Side-chain changes in a minibinder against a putative restriction endonuclease domain-containing protein

The starting design was a minibinder of 72 residues, folded into three helices and set against a putative restriction endonuclease domain-containing protein.

Target sequence: MPDDGYRYELFEGHLVKMTPAGYTHDLYDMRVGSRLAVHVGQHGLGQVTTAETGSRSATDPDTERTPDAAFVSQARIDAAGEEQGYWTAAPDLAVEVASPNDTYTAVASKAMDWLDSGSRAVMVVDPRRESVTVSGSRSDIVILTGDEVLEIQDAVPGWTLPLRELFG

Starting binder sequence: QSAKEELKSLIEFGVDVFKEYYGNKESEEELKKRLKKFFVEFEGVTEKDFDEQFDFYFSLMKKIVKRYLKLQ

The predicted pose of the binder on its target:
Amino acid sequence: MPDDGYRYELFEGHLVKMTPAGYTHDLYDMRVGSRLAVHVGQHGLGQVTTAETGSRSATDPDTERTPDAAFVSQARIDAAGEEQGYWTAAPDLAVEVASPNDTYTAVASKAMDWLDSGSRAVMVVDPRRESVTVSGSRSDIVILTGDEVLEIQDAVPGWTLPLRELFG
Amino acid sequence: QSAKEELKSLIEFGVDVFKEYYGNKESEEELKKRLKKFFVEFEGVTEKDFDEQFDFYFSLMKKIVKRYLKLQ
Repeated sequence: MPDDGYRYELFEGHLVKMTPAGYTHDLYDMRVGSRLAVHVGQHGLGQVTTAETGSRSATDPDTERTPDAAFVSQARIDAAGEEQGYWTAAPDLAVEVASPNDTYTAVASKAMDWLDSGSRAVMVVDPRRESVTVSGSRSDIVILTGDEVLEIQDAVPGWTLPLRELFG
Repeated sequence: QSAKEELKSLIEFGVDVFKEYYGNKESEEELKKRLKKFFVEFEGVTEKDFDEQFDFYFSLMKKIVKRYLKLQ
């Protein structure tokens, strides 16, 4: 059998493709997304989305580019009106979780593209380094590690995420 | 216990939920019950928050599961 680096499991007659490297990405995606959504919902700050938001279909949604998770402020939702939808503007916070196959340059480029598109902030979660990089502009970049606590007051007021709770 | 074991349980759970749902073996209401139990127990989400943001939690689990399951 060719070794393509994927593990396959049979599940009720269907092969399910499992990627060992994808496991950690998915865990952190789940953790950050859930933590952000709880805070946003508790404080009525707006909406949290993914590429699959609004999709009930078994087929892939036809979207060009969506961050791993996004926060759109209530102010932006109100300003855009229901006719335009959330997807016509960059989110207030874009969340990207780096995969093991991402180059540093590709990840940094995605983050800068979100800022250029109008996001207030971009956070990049790096599971390999156990770090979070928060960028508010090309000259306003903070790297968090260890026991530090993430705060992005300008984009998501009051939200805190201790890195030990994320990585630990 | 280990992050790897936790993740494997997450993927196996999510795959089962969406396979039953898209295979027409379970309703959206049953899917919602299963996802709610998961998010409340393992991610610290409250029942109120889950109910108010169901579309987001559905989308988050679906996004993750799609890497592991052909949904057609």

Binder helix 3 made most of the contacts, lying along the target helix that carries D26, M30 and A37 and reaching the target loop from T50 to A58. Helix 1 ran from target Y23 and L27 toward F11 and that same loop, while helix 2 touched target M30 and R56. All structures and binding effects here are computed estimates, which only experiments could confirm.

Each design was made from the incumbent, the best design up to that point, and compared with it. Substitutions always refer to the binder.

1. The first design carried S59N/K66I, both in helix 3. S59 had hydrogen-bonded to target T50 and touched E52, and K66 had formed a salt bridge with that glutamate. Predicted binding was greatly reduced. The binder could not be placed reliably, so its new contacts were unknown. Asparagine may have been too bulky for the serine's site, and isoleucine cannot pair with a carboxylate, but the two effects could not be separated.

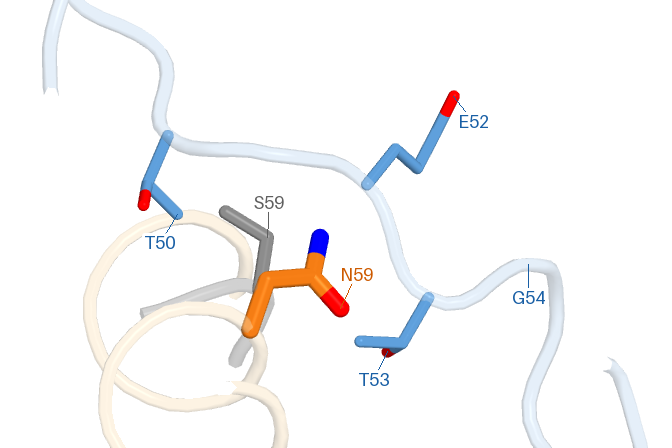
S59N is shown near target T50, E52, T53 and G54, with the old side chain gray, the new one orange and target residues blue. These views use one predicted model apiece and draw its polar contacts as dashes; the discussion ignores those that don't recur across predictions.

2. Next came L10F/E28Q. L10, in helix 1, had rested against target M30, and E28, in helix 2, had paired with target R56. Predicted affinity fell sharply. F10 still reached M30, but Q28 held no lasting contact, the binder moved, and its Y22 lost a hydrogen bond to the backbone of target R56. Either the larger ring or the missing charge could have unsettled the fit.

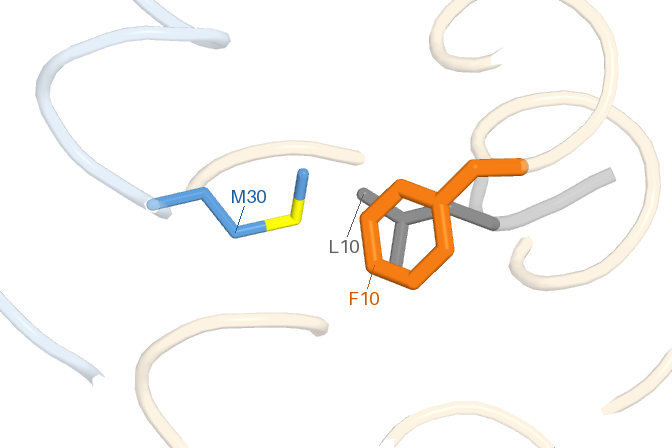
L10F is shown beside target M30.

3. K62T replaced a helix 3 lysine that had formed a salt bridge with target E52 and hydrogen bonds to S55 and the backbone of S57. This design was far inferior by the score, and no dependable binding arrangement emerged. Threonine is short and neutral, and probably could not bridge these loop residues as the long, charged lysine had.

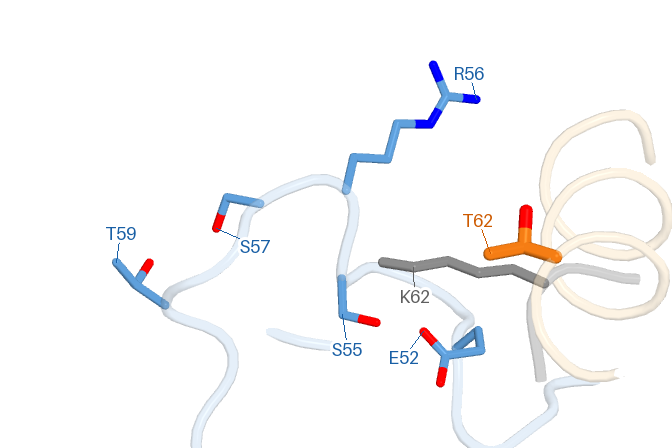
K62T is shown with target E52, S55, R56 and S57.

4. Y57F removed the hydroxyl from a helix 3 ring that had touched target A37. Predicted binding was improved, and the design became the incumbent. F57 lay against target S34 instead, although binder K63 lost its salt bridge to target D68. The tyrosine had made no hydrogen bond to the target, so dropping its hydroxyl may have let the ring settle along the helix without burying an unpaired polar group.

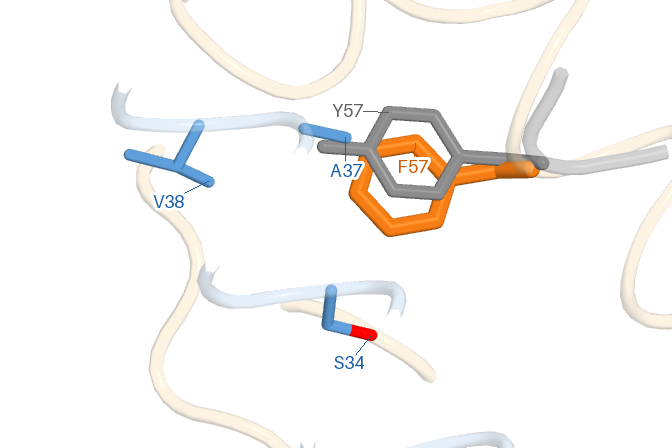
Y57F is shown with target S34, A37 and V38.

5. In V15L/K63H, the helix 1 valine had touched target F11. The helix 3 lysine had paired with target D29, contacted T50 and E52, and hydrogen-bonded to the backbone of D68. Predicted affinity was much lower. L15 kept the F11 contact, whereas H63 retained only a hydrogen bond to D29 and contact with T50. A shorter, mostly neutral histidine plausibly suited this acidic site poorly, though L15 may have contributed.

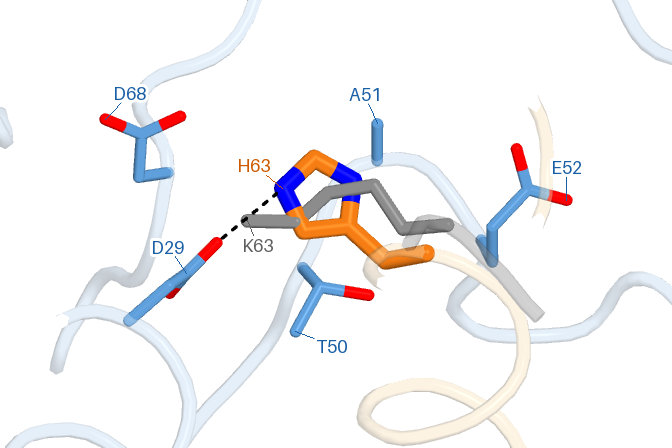
K63H is shown among target D29, T50, E52 and D68.

6. A3N/L7A altered the start of helix 1, where A3 had made no persistent contact and L7 had leaned on target Y23 and L27. Predicted affinity rose, and both substitutions joined Y57F in the incumbent. N3 touched target L27 and hydrogen-bonded to Y28, A7 kept contact with Y23, and binder E6 now also reached L27. The smaller alanine may have let the helix approach as asparagine added a polar anchor, but neither was tested alone.

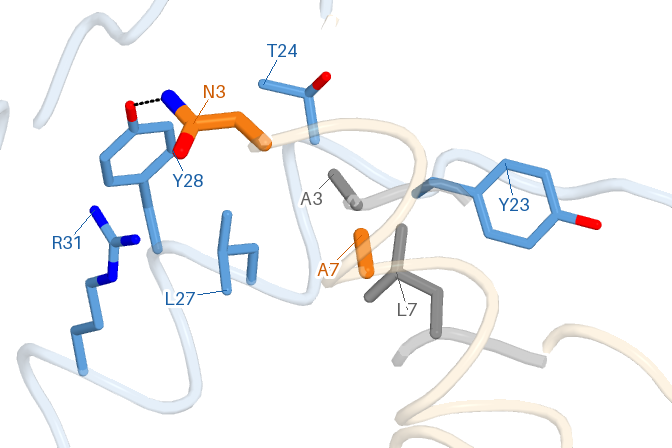
L7A and A3N are shown with target Y23, L27, Y28 and R31.

7. F57S/L69E changed the ring beside target S34 and a leucine in the binder's tail that, in the incumbent, touched target F11, V16 and M18. The result was a large drop in predicted binding, with no trustworthy model of the complex. Both substitutions removed hydrophobic surface, and glutamate would also have brought a charge to a nonpolar patch. Either might account for the loss.

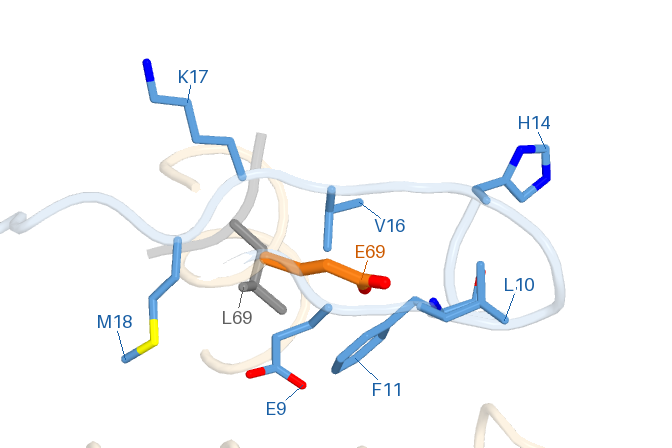
L69E is shown near target F11, V16 and M18, with the variant laid onto the earlier design's pose.

8. D55R reversed the charge of a helix 3 residue that had formed a salt bridge with target R56. Predicted binding was reduced. R55 found no stable partner, and binder Y22 also lost its hold on R56. Exchanging an attractive pair for two neighboring positive charges likely disturbed this end of the interface.

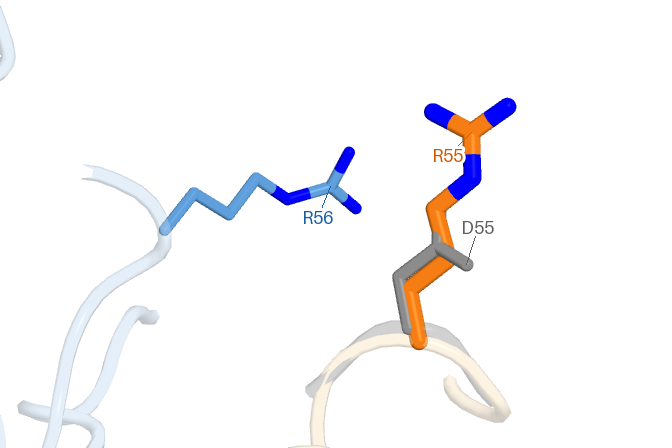
D55R is shown beside target R56.

9. The next design was I11L/D49S. I11, in helix 1, had lain against target Y23, while D49, in helix 3, had touched target V38 and hydrogen-bonded to Q42. Predicted affinity fell steeply, and the binder's placement was left uncertain. Leucine branches differently from isoleucine, and serine may have been too short to reach Q42, but no new contacts were available to test either explanation.

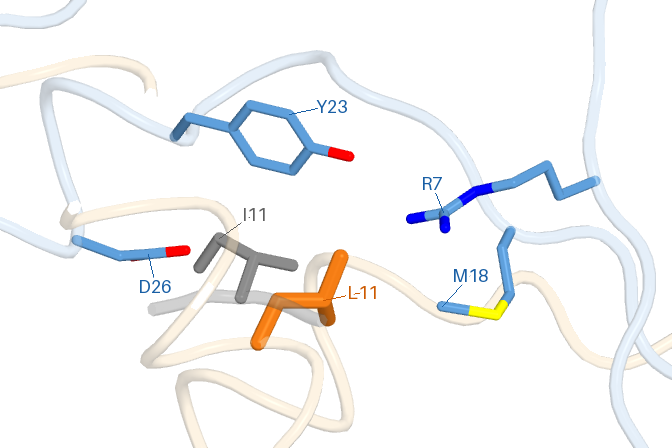
I11L is shown with target R7, M18, Y23 and D26.

10. K19R exchanged one positive side chain for another in helix 1, where the lysine had paired with target E9. Predicted binding was essentially unchanged, and the incumbent stayed. R19 touched target L10 in place of the salt bridge, suggesting that this pairing had contributed little.

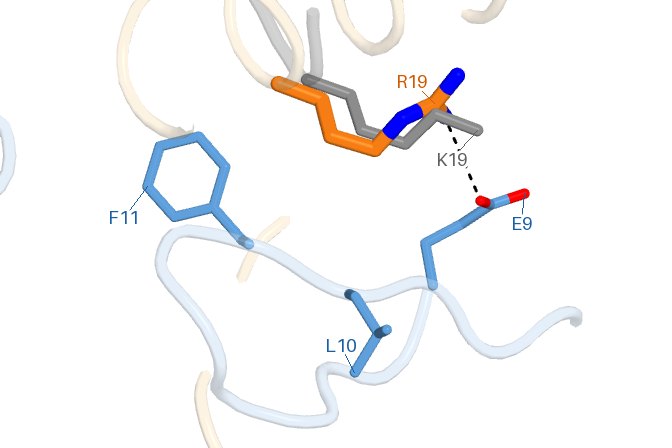
K19R is shown with target E9, L10 and F11.

11. Y22E/Q53M changed residues in helices 1 and 3. Y22 had touched target F11, E12 and R56 through A58, hydrogen-bonding to the R56 backbone. Q53 had contacted target A37 and G41 and hydrogen-bonded to the A37 backbone. By the score, this design was much inferior. No credible complex was obtained. Glutamate lacks the ring's broad surface and methionine lacks the amide's hydrogen-bond donor, so both sites may have suffered.

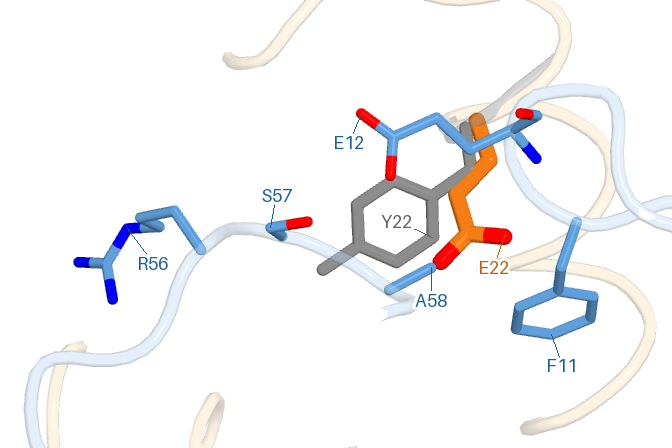
Y22E is shown near target F11, E12, R56, S57 and A58, with the variant laid onto the earlier design's pose.

12. F54I replaced a helix 3 ring that had only grazed target R56. Predicted affinity was lower. I54 made no lasting target contact, and binder Y22 lost its hydrogen bond to the R56 backbone. The ring's faint contact hardly explained the outcome; it may instead have supported the binder's own fold.

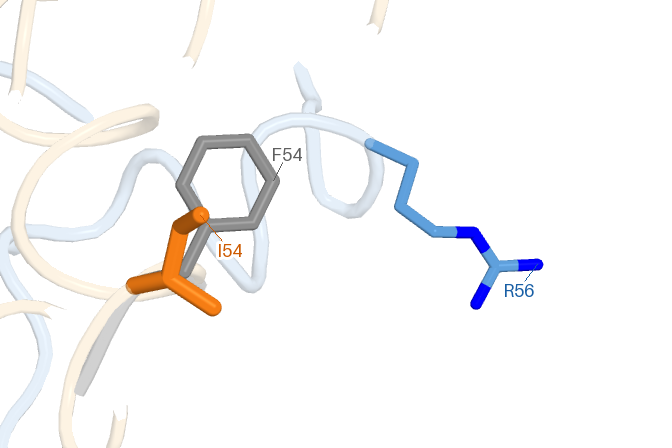
F54I is shown beside target R56.

13. I11K/L69S changed the isoleucine against target Y23 and the leucine against target F11, V16 and M18. Predicted binding was strongly reduced. K11 touched target M18 and hydrogen-bonded to Y23, but S69 lost hold of the target and the binder was repositioned. The new hydrogen bond apparently did not compensate for making two hydrophobic sites polar, though their shares of the loss were unknown.

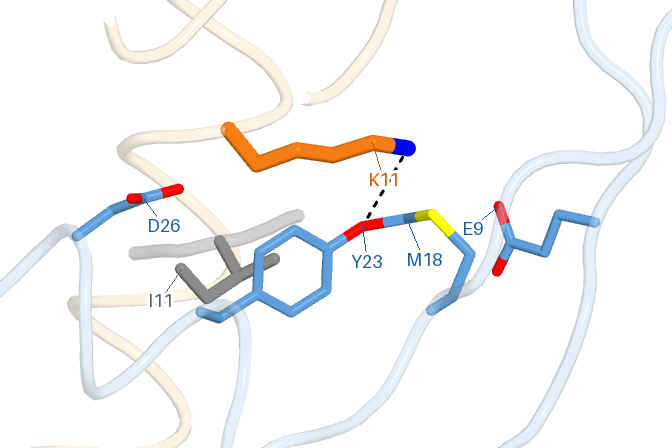
I11K is shown with target E9, M18, Y23 and D26.

14. L60V/L69Y altered the helix 3 leucine lying on target M30 and T50, together with the tail leucine near target F11, V16 and M18. Predicted affinity fell. V60 kept both partners, while Y69 left its patch and merely brushed target E9 as the binder changed position. Tyrosine may have fitted poorly there, or valine may have filled its site less completely.

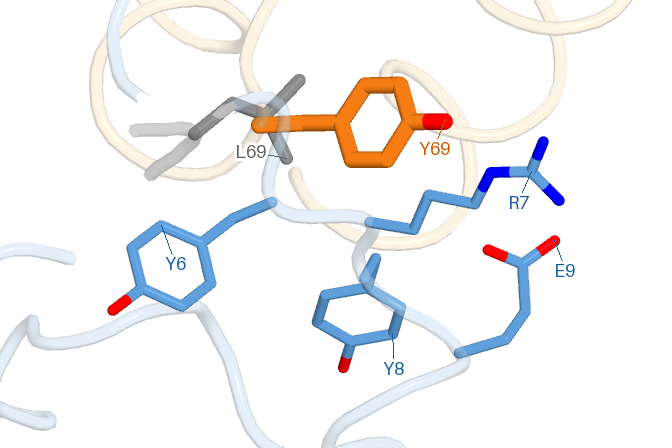
L69Y is shown with target Y6, R7, Y8 and E9, with the old binder laid onto the new pose.

15. In E43N/T46S, the helix 2 glutamate had touched target M30, R31 and S34, and the threonine in the following loop had made no persistent contact. Predicted affinity was higher, making this the new incumbent. N43 hydrogen-bonded to target S34, S46 stayed clear of the target, and binder N3 gained a hydrogen bond to target R31. A compact neutral amide may have suited S34 better than glutamate, although serine could have helped by changing the loop's shape.

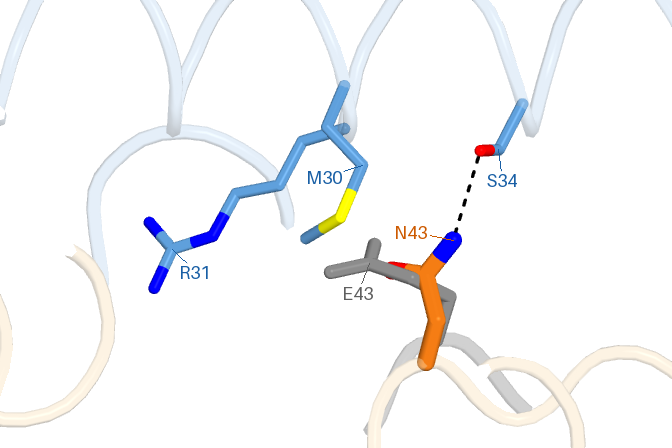
E43N is shown with target M30, R31 and S34.

16. K66M removed the charge from a helix 3 lysine that had formed salt bridges with target E52 and D62. The design was inferior by the score. M66 did not engage the target, and binder Y22 lost contact with target R56 and S57. Methionine has similar length, so charge probably mattered here, consistent with the loss in the design containing K66I.

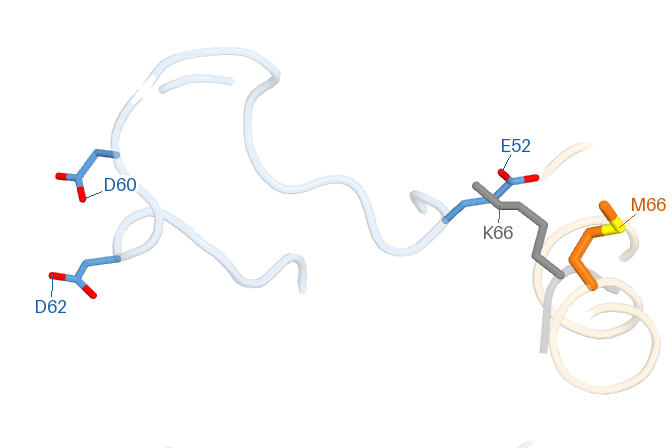
K66M is shown with target E52, D60 and D62.

17. D55R/K62H changed the aspartate paired with target R56 and the lysine linking target E52, S55 and S57. Predicted binding was reduced. R55 had no steady partner, H62 only skimmed E52, and binder Y22 again withdrew from R56. Like threonine, histidine probably could not replace lysine's reach and charge, but D55R alone had already lowered predicted affinity, leaving the cost of K62H uncertain.

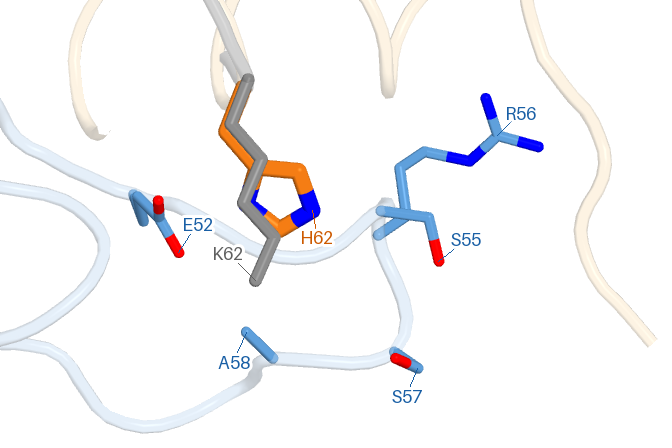
K62H is shown with target E52, S55, R56, S57 and A58.

The best design overall was design 15, carrying A3N/L7A/E43N/T46S/Y57F. Its predicted binding was greatly improved over the start, and its interface was modelled with confidence.

Final binder sequence: QSNKEEAKSLIEFGVDVFKEYYGNKESEEELKKRLKKFFVEFNGVSEKDFDEQFDFFFSLMKKIVKRYLKLQ

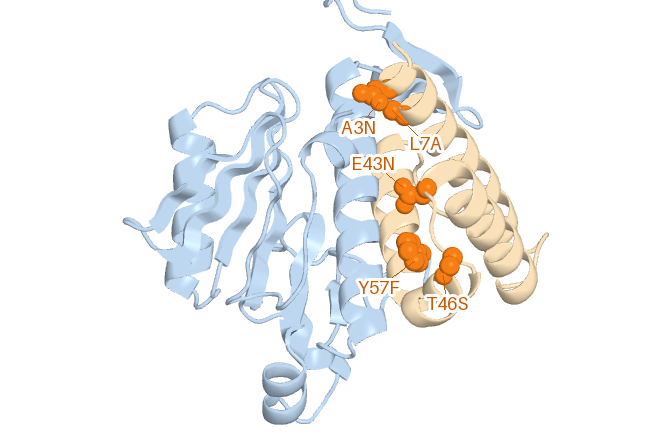
The whole final complex is shown with the target pale blue, the binder pale orange and the side chains that differ from the start as orange spheres.

The predictions favored charges matched to the target's polar surface. Binder K62 and K66 met target E52, binder K63 met target D29, and binder D55 and E28 met target R56. Single substitutions supported long positive side chains at 62 and 66 and argued against a positive one at 55. Binder Y22's hydrogen bond to the target R56 backbone disappeared in several designs with lower predicted affinity, making that ring worth preserving.

Along the target helix, the predictions favored nonpolar contact, with binder L10, F39 and L60 around target M30, binder I11 at target Y23, and binder F56 at target G33 and A37. Phenylalanine was preferred to tyrosine at binder position 57. Paired substitutions also supported a small residue at 7 and asparagines at 3 and 43, while the hydrogen bonds of binder D49, Q53 and S59 remained in the best design.

The changes to avoid, according to these predictions, were shortening or neutralizing the interface lysines, placing a positive charge beside target R56, and making hydrophobic contacts polar. Binder F54 and L69 also seemed best retained despite having no steady target contact in the final model, although L69 was never changed alone.